Q: What are the two sequences?

A: The target, an amino-acid acetyltransferase from Pseudomonadota: MKLTTVSNKRRLIIEIGYFSLMKRDNSVIGCAALYPYPDEKTAELGCVVVSPEYRKNGLADILLQHIETQARAQGLTQLFCLTTHTSHWFMERGFAPAALSDLPAKKQAFYNAGRRSKPYVKSLN

The starting nanobody: QVQLVESGGGLVQAGGSLRLSCAASGFLGPFRSGYWYRQAPGKEREWVAAIFRDDGGTEYADSVKGRFTISRDNAKNTVYLQMNSLKPEDTAVYYCYVVRGRSYWGQGTQVTVSA

Modelled complex:
Amino acid sequence: MKLTTVSNKRRLIIEIGYFSLMKRDNSVIGCAALYPYPDEKTAELGCVVVSPEYRKNGLADILLQHIETQARAQGLTQLFCLTTHTSHWFMERGFAPAALSDLPAKKQAFYNAGRRSKPYVKSLN
Amino acid sequence: QVQLVESGGGLVQAGGSLRLSCAASGFLGPFRSGYWYRQAPGKEREWVAAIFRDDGGTEYADSVKGRFTISRDNAKNTVYLQMNSLKPEDTAVYYCYVVRGRSYWGQGTQVTVSA
Repeated sequence: MKLTTVSNKRRLIIEIGYFSLMKRDNSVIGCAALYPYPDEKTAELGCVVVSPEYRKNGLADILLQHIETQARAQGLTQLFCLTTHTSHWFMERGFAPAALSDLPAKKQAFYNAGRRSKPYVKSLN
Repeated sequence: QVQLVESGGGLVQAGGSLRLSCAASGFLGPFRSGYWYRQAPGKEREWVAAIFRDDGGTEYADSVKGRFTISRDNAKNTVYLQMNSLKPEDTAVYYCYVVRGRSYWGQGTQVTVSA
């Protein structure tokens, strides 16, 4: 008979398409997304979201670190994100303000003036 | 081959000034936005200043606002960081970072500010 202790369950990160999902006890408790632009060796970091019940446990940082590891494994050298309200969190983690013209050409083609989000970049080197 | 070479670091007393330079070579034309980062011993690398290609606009980390000024000379493909009113907390290796299709780092220059 196999003994399994529920109190020792480990967090799992599962990759599905562009998303990395953090699970605990079969529940999704956080996610983040990575959208690569390989021609420019950069990627967009989409949403970094942690369930409210788990937010003060550093799980958003674990997700970001996982995304950075994934991006480096793909040979990418930079991440960028677009945010309106969470810039301080990203800047504390090595992101810097950027101009929209510093984003991948394909991403620039889909953005117009009048958007409120601002770009931030982080080197993965 | 693209290279970034930082210079101008050194030892300076608190309250002093230094001017860092980052000369870029191997680019065909002007680089995009230029950045300065720094890394103190035992700390993660942190952003210090940015100058944007579009309009020459600048941004600074709160810890250096009013003391540091980033500038660029497009004819020389060079980014500068004028550092005034230096504090011991500014002691770090300073890195130039440039994006042009890809990201590029310099090798770094040491700045040491004695009390």

Residues are numbered sequentially along each chain, without an antibody scheme. All structures and binding changes here are predicted, not measured.

Q: Where does the nanobody sit?

A: Its CDR1, CDR2 and framework W47 cover the target's A96–A99 loop and nearby helical residues, including M91, S101 and D102. CDR3 and framework W105 meet the target's strand residues Q78 and S123, while the binder's R32 forms a salt bridge with target E40.

Q: The first round combines D54E in CDR2 and V99I in CDR3. D54 hydrogen-bonds to target S101, and V99 rests against target Q78. What happens?

A: The variant is expected to be a stronger binder and becomes the parent sequence. E54 keeps the bond and adds contact with S101, while I99 lies against target V121. Extra reach may help at either position, but the two effects cannot be separated.

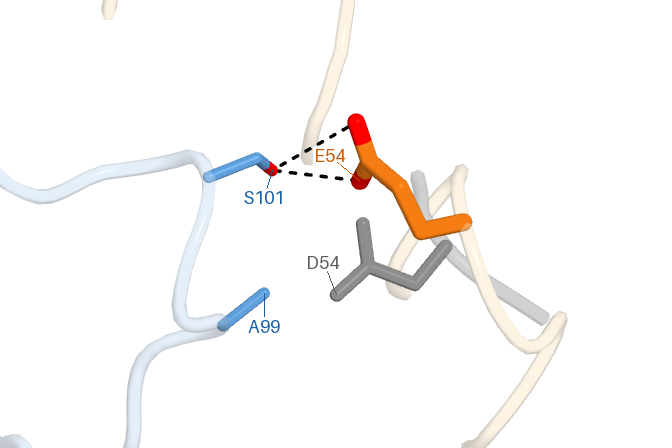
D54E near target A99 and S101, with the old side chain gray, the new one orange and target residues blue. Each close-up shows one of several predicted models, with close polar atoms joined by dashes; the description keeps to bonds found in a majority of the models.

Q: F52 in CDR2 lies across target P97, A98 and A99. What does F52N do?

A: A much weaker binder is expected. No reliable bound arrangement emerges, probably because a small polar amide cannot cover this nonpolar stretch.

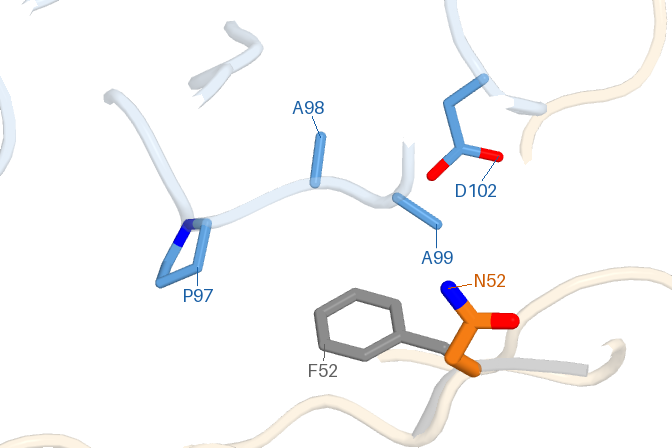
F52N laid onto the parent's pose, with target P97, A98, A99 and D102.

Q: And Y97F, in CDR3, where the tyrosine leans on target S123?

A: This is expected to be a weaker binder. The ring still meets S123, and the binder's S103 gains a hydrogen bond to target Q78, but its E54 loses the one to target S101. The hydroxyl seems to matter, though these contacts do not show how.

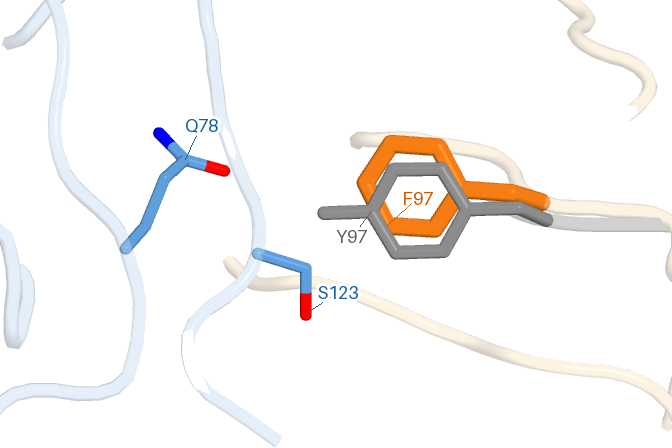
Y97F beside target Q78 and S123.

Q: Next come F52W and R102K together. F52 covers target P97 to A99, and R102 in CDR3 only grazes target T77.

A: The pair is expected to give a much weaker binder, with no dependable placement on the target. Tryptophan may be too bulky there, but the lysine could also contribute.

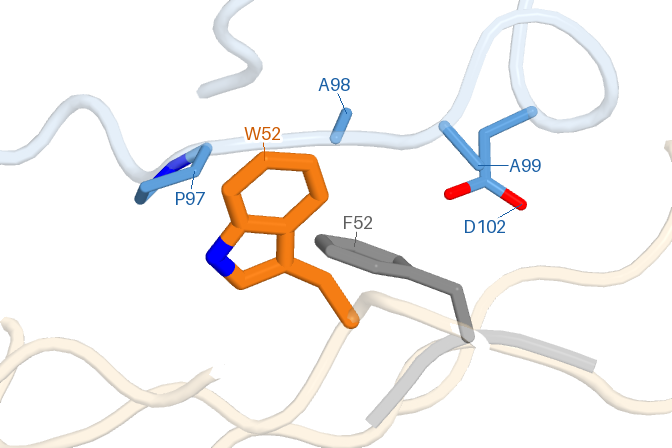
F52W with target P97, A98, A99 and D102.

Q: Y35 in CDR1 contacts target A96 and hydrogen-bonds to target D102 and the P97 backbone. How does Y35I fare?

A: It is expected to be a much weaker binder, and its position on the target is uncertain. Isoleucine lacks both the ring and the hydroxyl, so it presumably cannot replace those contacts.

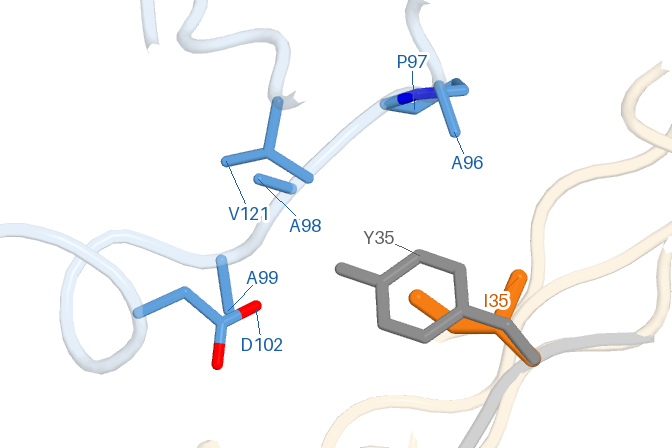
Y35I laid onto the parent's pose, with target A96 to A99, D102 and V121.

Q: What about Y97Q, replacing the ring that rests on target S123?

A: The expectation is a weaker binder. Glutamine only brushes S123, suggesting that a polar tip cannot make up for the ring's surface.

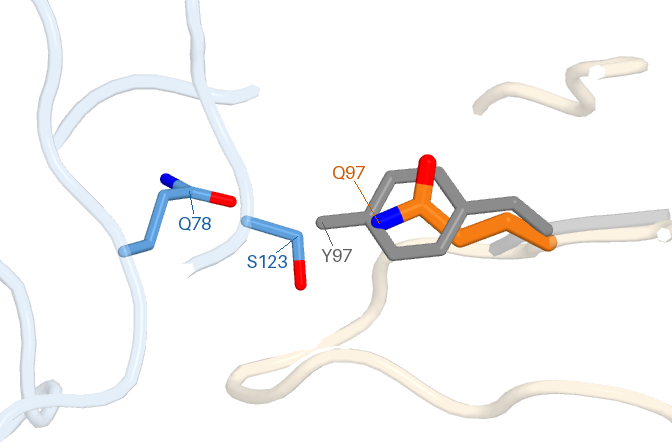
Y97Q near target Q78 and S123.

Q: Now Y35P with S103F. Y35 engages target A96, P97 and D102, while S103 in CDR3 hydrogen-bonds to the target's T77 backbone.

A: Together they are expected to make a much weaker binder, with no trustworthy complex. Both hydroxyls disappear, proline may distort the binder's backbone, and phenylalanine may crowd the interface. Either substitution could be responsible.

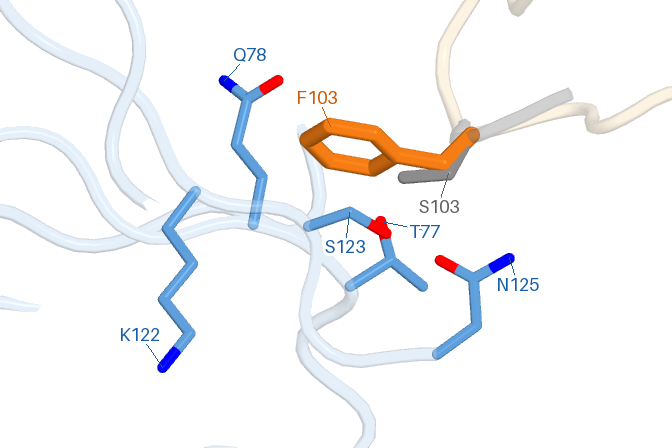
S103F laid onto the parent's pose, with target T77, Q78, K122, S123 and N125.

Q: In the parent sequence, R32 of CDR1 hydrogen-bonds to the target's S101 backbone. What follows from R32N?

A: A much stronger binder is expected, and this becomes the parent sequence. N32 keeps that bond. The binder's S33 adds a backbone hydrogen bond to target D102, and its R102 now contacts target E40, though close to the like charge of K41. The shorter side chain may let CDR1 settle more snugly.

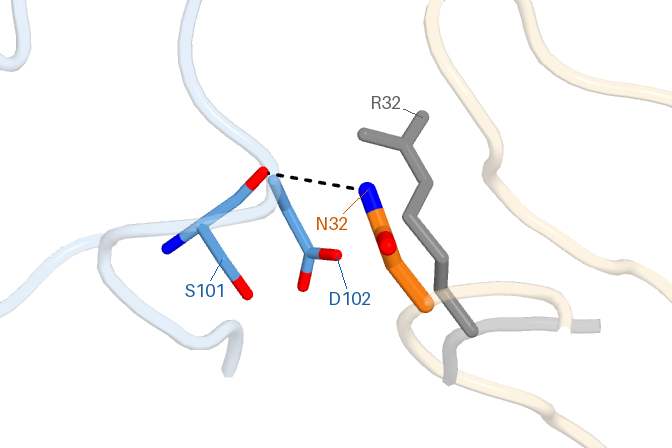
R32N beside target S101 and D102.

Q: What about N32I plus the reversion E54D? N32 bonds to the backbone of target S101, and E54 also bonds to that serine.

A: That combination is expected to be a much weaker binder. D54 still bonds to S101, joined by the binder's R53, but I32 finds no lasting contact, and the previous round's S33 backbone bond and R102 contact with target E40 vanish. Losing the amide is a plausible cause, although the reversion may share in it.

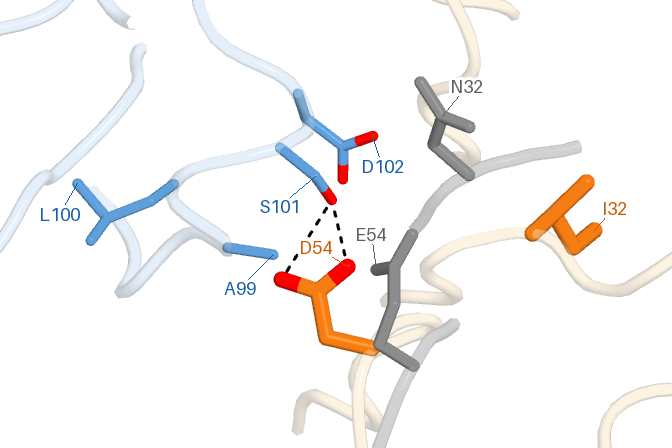
E54D and N32I with target A99, L100, S101 and D102.

Q: S33 in CDR1 hydrogen-bonds to target D102 through side chain and backbone, and the binder's R102 lies against target E40 and K41. How do S33L and R102I do?

A: They are expected to yield a much weaker binder, without a settled binding position. Both put nonpolar side chains beside charged target residues, which may be costly at either site.

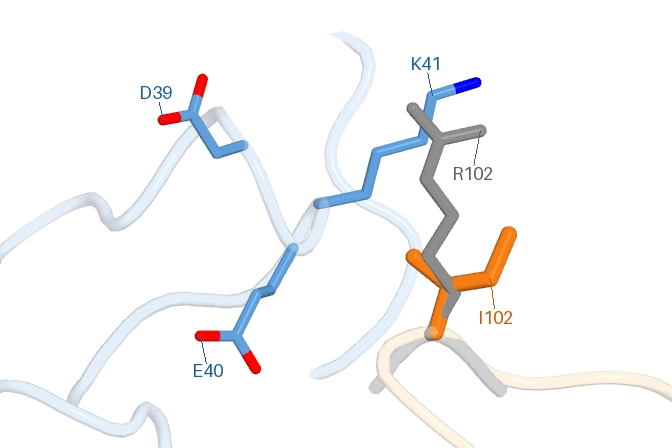
R102I laid onto the parent's pose, with target D39, E40 and K41.

Q: And Y97I with R102E? Y97 now hydrogen-bonds to target Q78 as well as resting on S123, and R102 meets target E40 and K41.

A: This too is expected to be a much weaker binder. I97 holds no consistent contact and E102 only skims the target, although the binder's Y37 gains a bond to the target's G94 backbone. Losing the tyrosine may account for part of it, and placing an acid near target E40 may add to it.

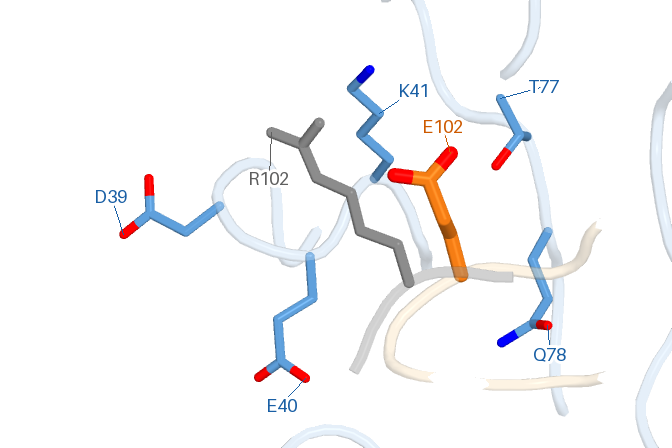
R102E near target D39, E40, K41, T77 and Q78.

Q: Then Y35W and S103A. Y35 contacts target A96 and bonds to the P97 backbone, while S103 now just brushes target T77 and Q78.

A: A much weaker binder is the expected result. W35 keeps the backbone bond and reaches target A98, D102 and V121, while A103 has no persistent contact. The binder's N32 bond, S33 backbone bond and R102 contact with target E40 are lost. The larger ring may displace its neighbors, though its effect is not isolated.

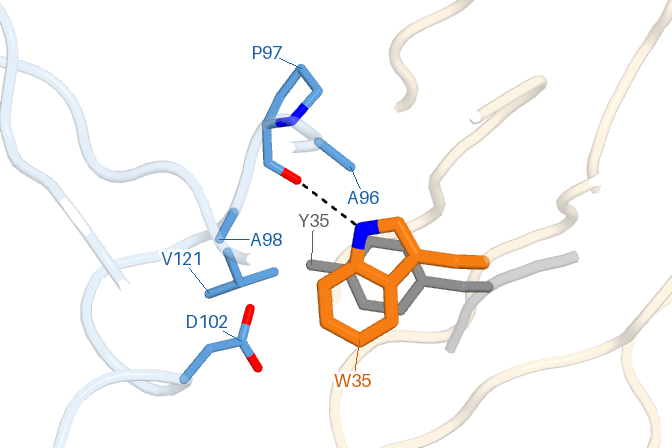
Y35W among target A96, P97, A98, D102 and V121.

Q: What does Y97R do to the position that bonds to target Q78 and leans on S123?

A: It is expected to make a much weaker binder. Arginine still bonds to Q78 but leaves S123, and the binder's R102 loses its contact with target E40 and K41. The hydrogen bond apparently is not enough without the ring.

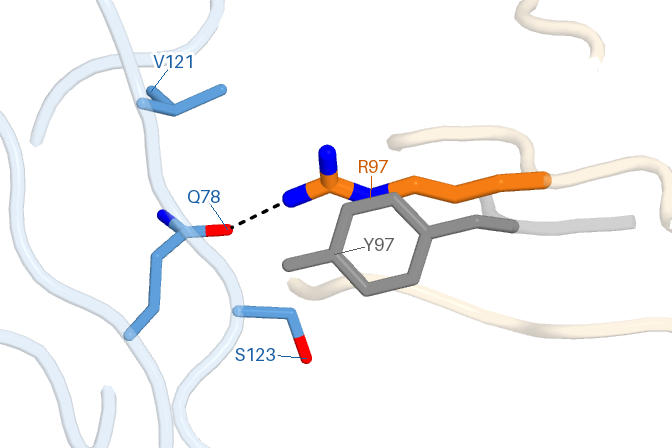
Y97R with target Q78, V121 and S123.

Q: E59 in CDR2 sits against target P97. How about E59Y?

A: It is expected to be about as strong a binder as the parent sequence, which stays. Y59 also rests on P97, and changes elsewhere may cancel out: the binder's N32 trades its bond to the S101 backbone for bonds to target S101 and D102, and Y35 reaches target V121, while the S33 backbone bond and R102 contact with target E40 go.

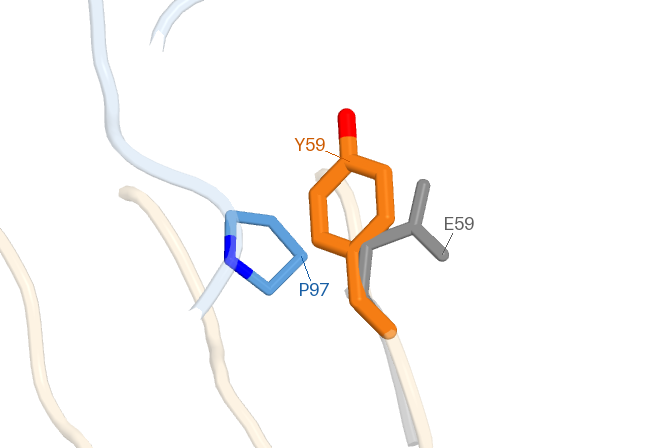
E59Y beside target P97.

Q: And S103G, where the serine makes only glancing contact with target T77 and Q78?

A: This is expected to be a stronger binder, and it becomes the parent sequence. G103 merely grazes Q78, so new contacts do not explain the gain. Glycine may allow CDR3 a more comfortable backbone shape.

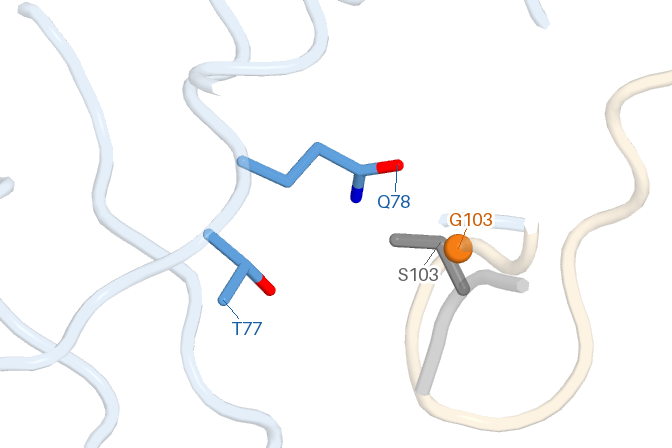
S103G near target T77 and Q78.

Q: What of F52I, replacing the ring over target P97, A98 and A99?

A: A much weaker binder is expected. Isoleucine touches the same residues, yet the binder's S33 loses its backbone bond to target D102. Shape seems to matter here as well as hydrophobicity.

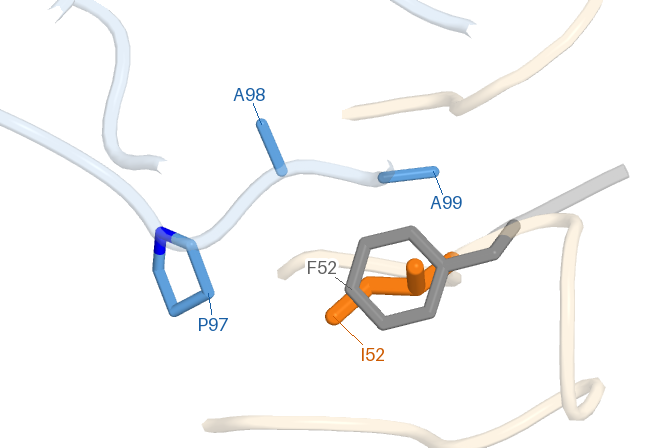
F52I against target P97, A98 and A99.

Q: And Y35D, where the tyrosine meets target A96 and bonds to the P97 backbone?

A: It is expected to be a much weaker binder, and no convincing complex forms. Aspartate is probably too short, and its charge may be repelled by target D102.

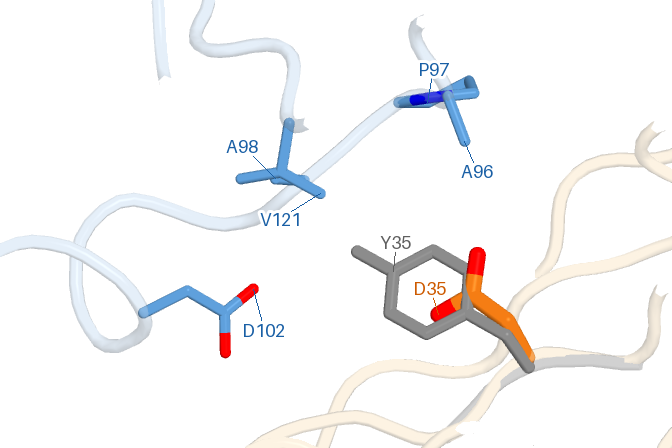
Y35D laid onto the parent's pose, with target A96, P97, A98, D102 and V121.

Q: What happens with S33L and F52Y? S33 bonds to target D102, and F52 spans target P97 to A99.

A: The expected outcome is a much weaker binder with no well-defined placement. Leucine cannot make serine's side-chain bond, and tyrosine's hydroxyl may not fit, but neither is tried alone.

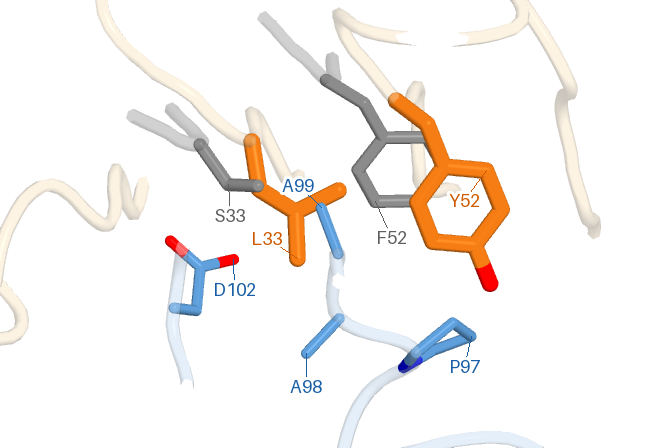
F52Y and S33L with target P97, A98, A99 and D102.

Q: Which design comes out best?

A: The one carrying R32N, D54E, V99I and S103G, which has a confidently modelled interface and is expected to be a much stronger binder than the start: QVQLVESGGGLVQAGGSLRLSCAASGFLGPFNSGYWYRQAPGKEREWVAAIFREDGGTEYADSVKGRFTISRDNAKNTVYLQMNSLKPEDTAVYYCYVIRGRGYWGQGTQVTVSA

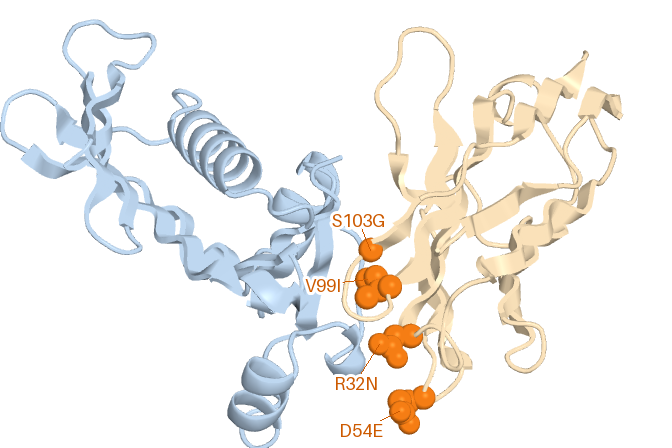
The final complex, with the target pale blue, the binder pale orange and side chains that differ from the start as orange spheres.

Q: So what does this target want from a binder?

A: The predictions favor aromatic cover for its A96–A99 loop: the binder's F52, Y35 with its bond to the P97 backbone, and W47, which is never varied. Target S101 and D102 suit small polar partners, the binder's N32 and S33. On the target's strands, the binder's Y97 offers a ring to S123 and a hydroxyl to Q78, alongside W105, while I99 lies against target V121 and D102.

Glycine is favored at binder position 103, and position 59 accepts glutamate or tyrosine. Support for the binder's E54, I99 and R102 is less certain, since they change only in pairs. The predictions argue against replacing F52, Y35 or Y97, even with similar residues, and more tentatively against nonpolar side chains at binder positions 32 and 33.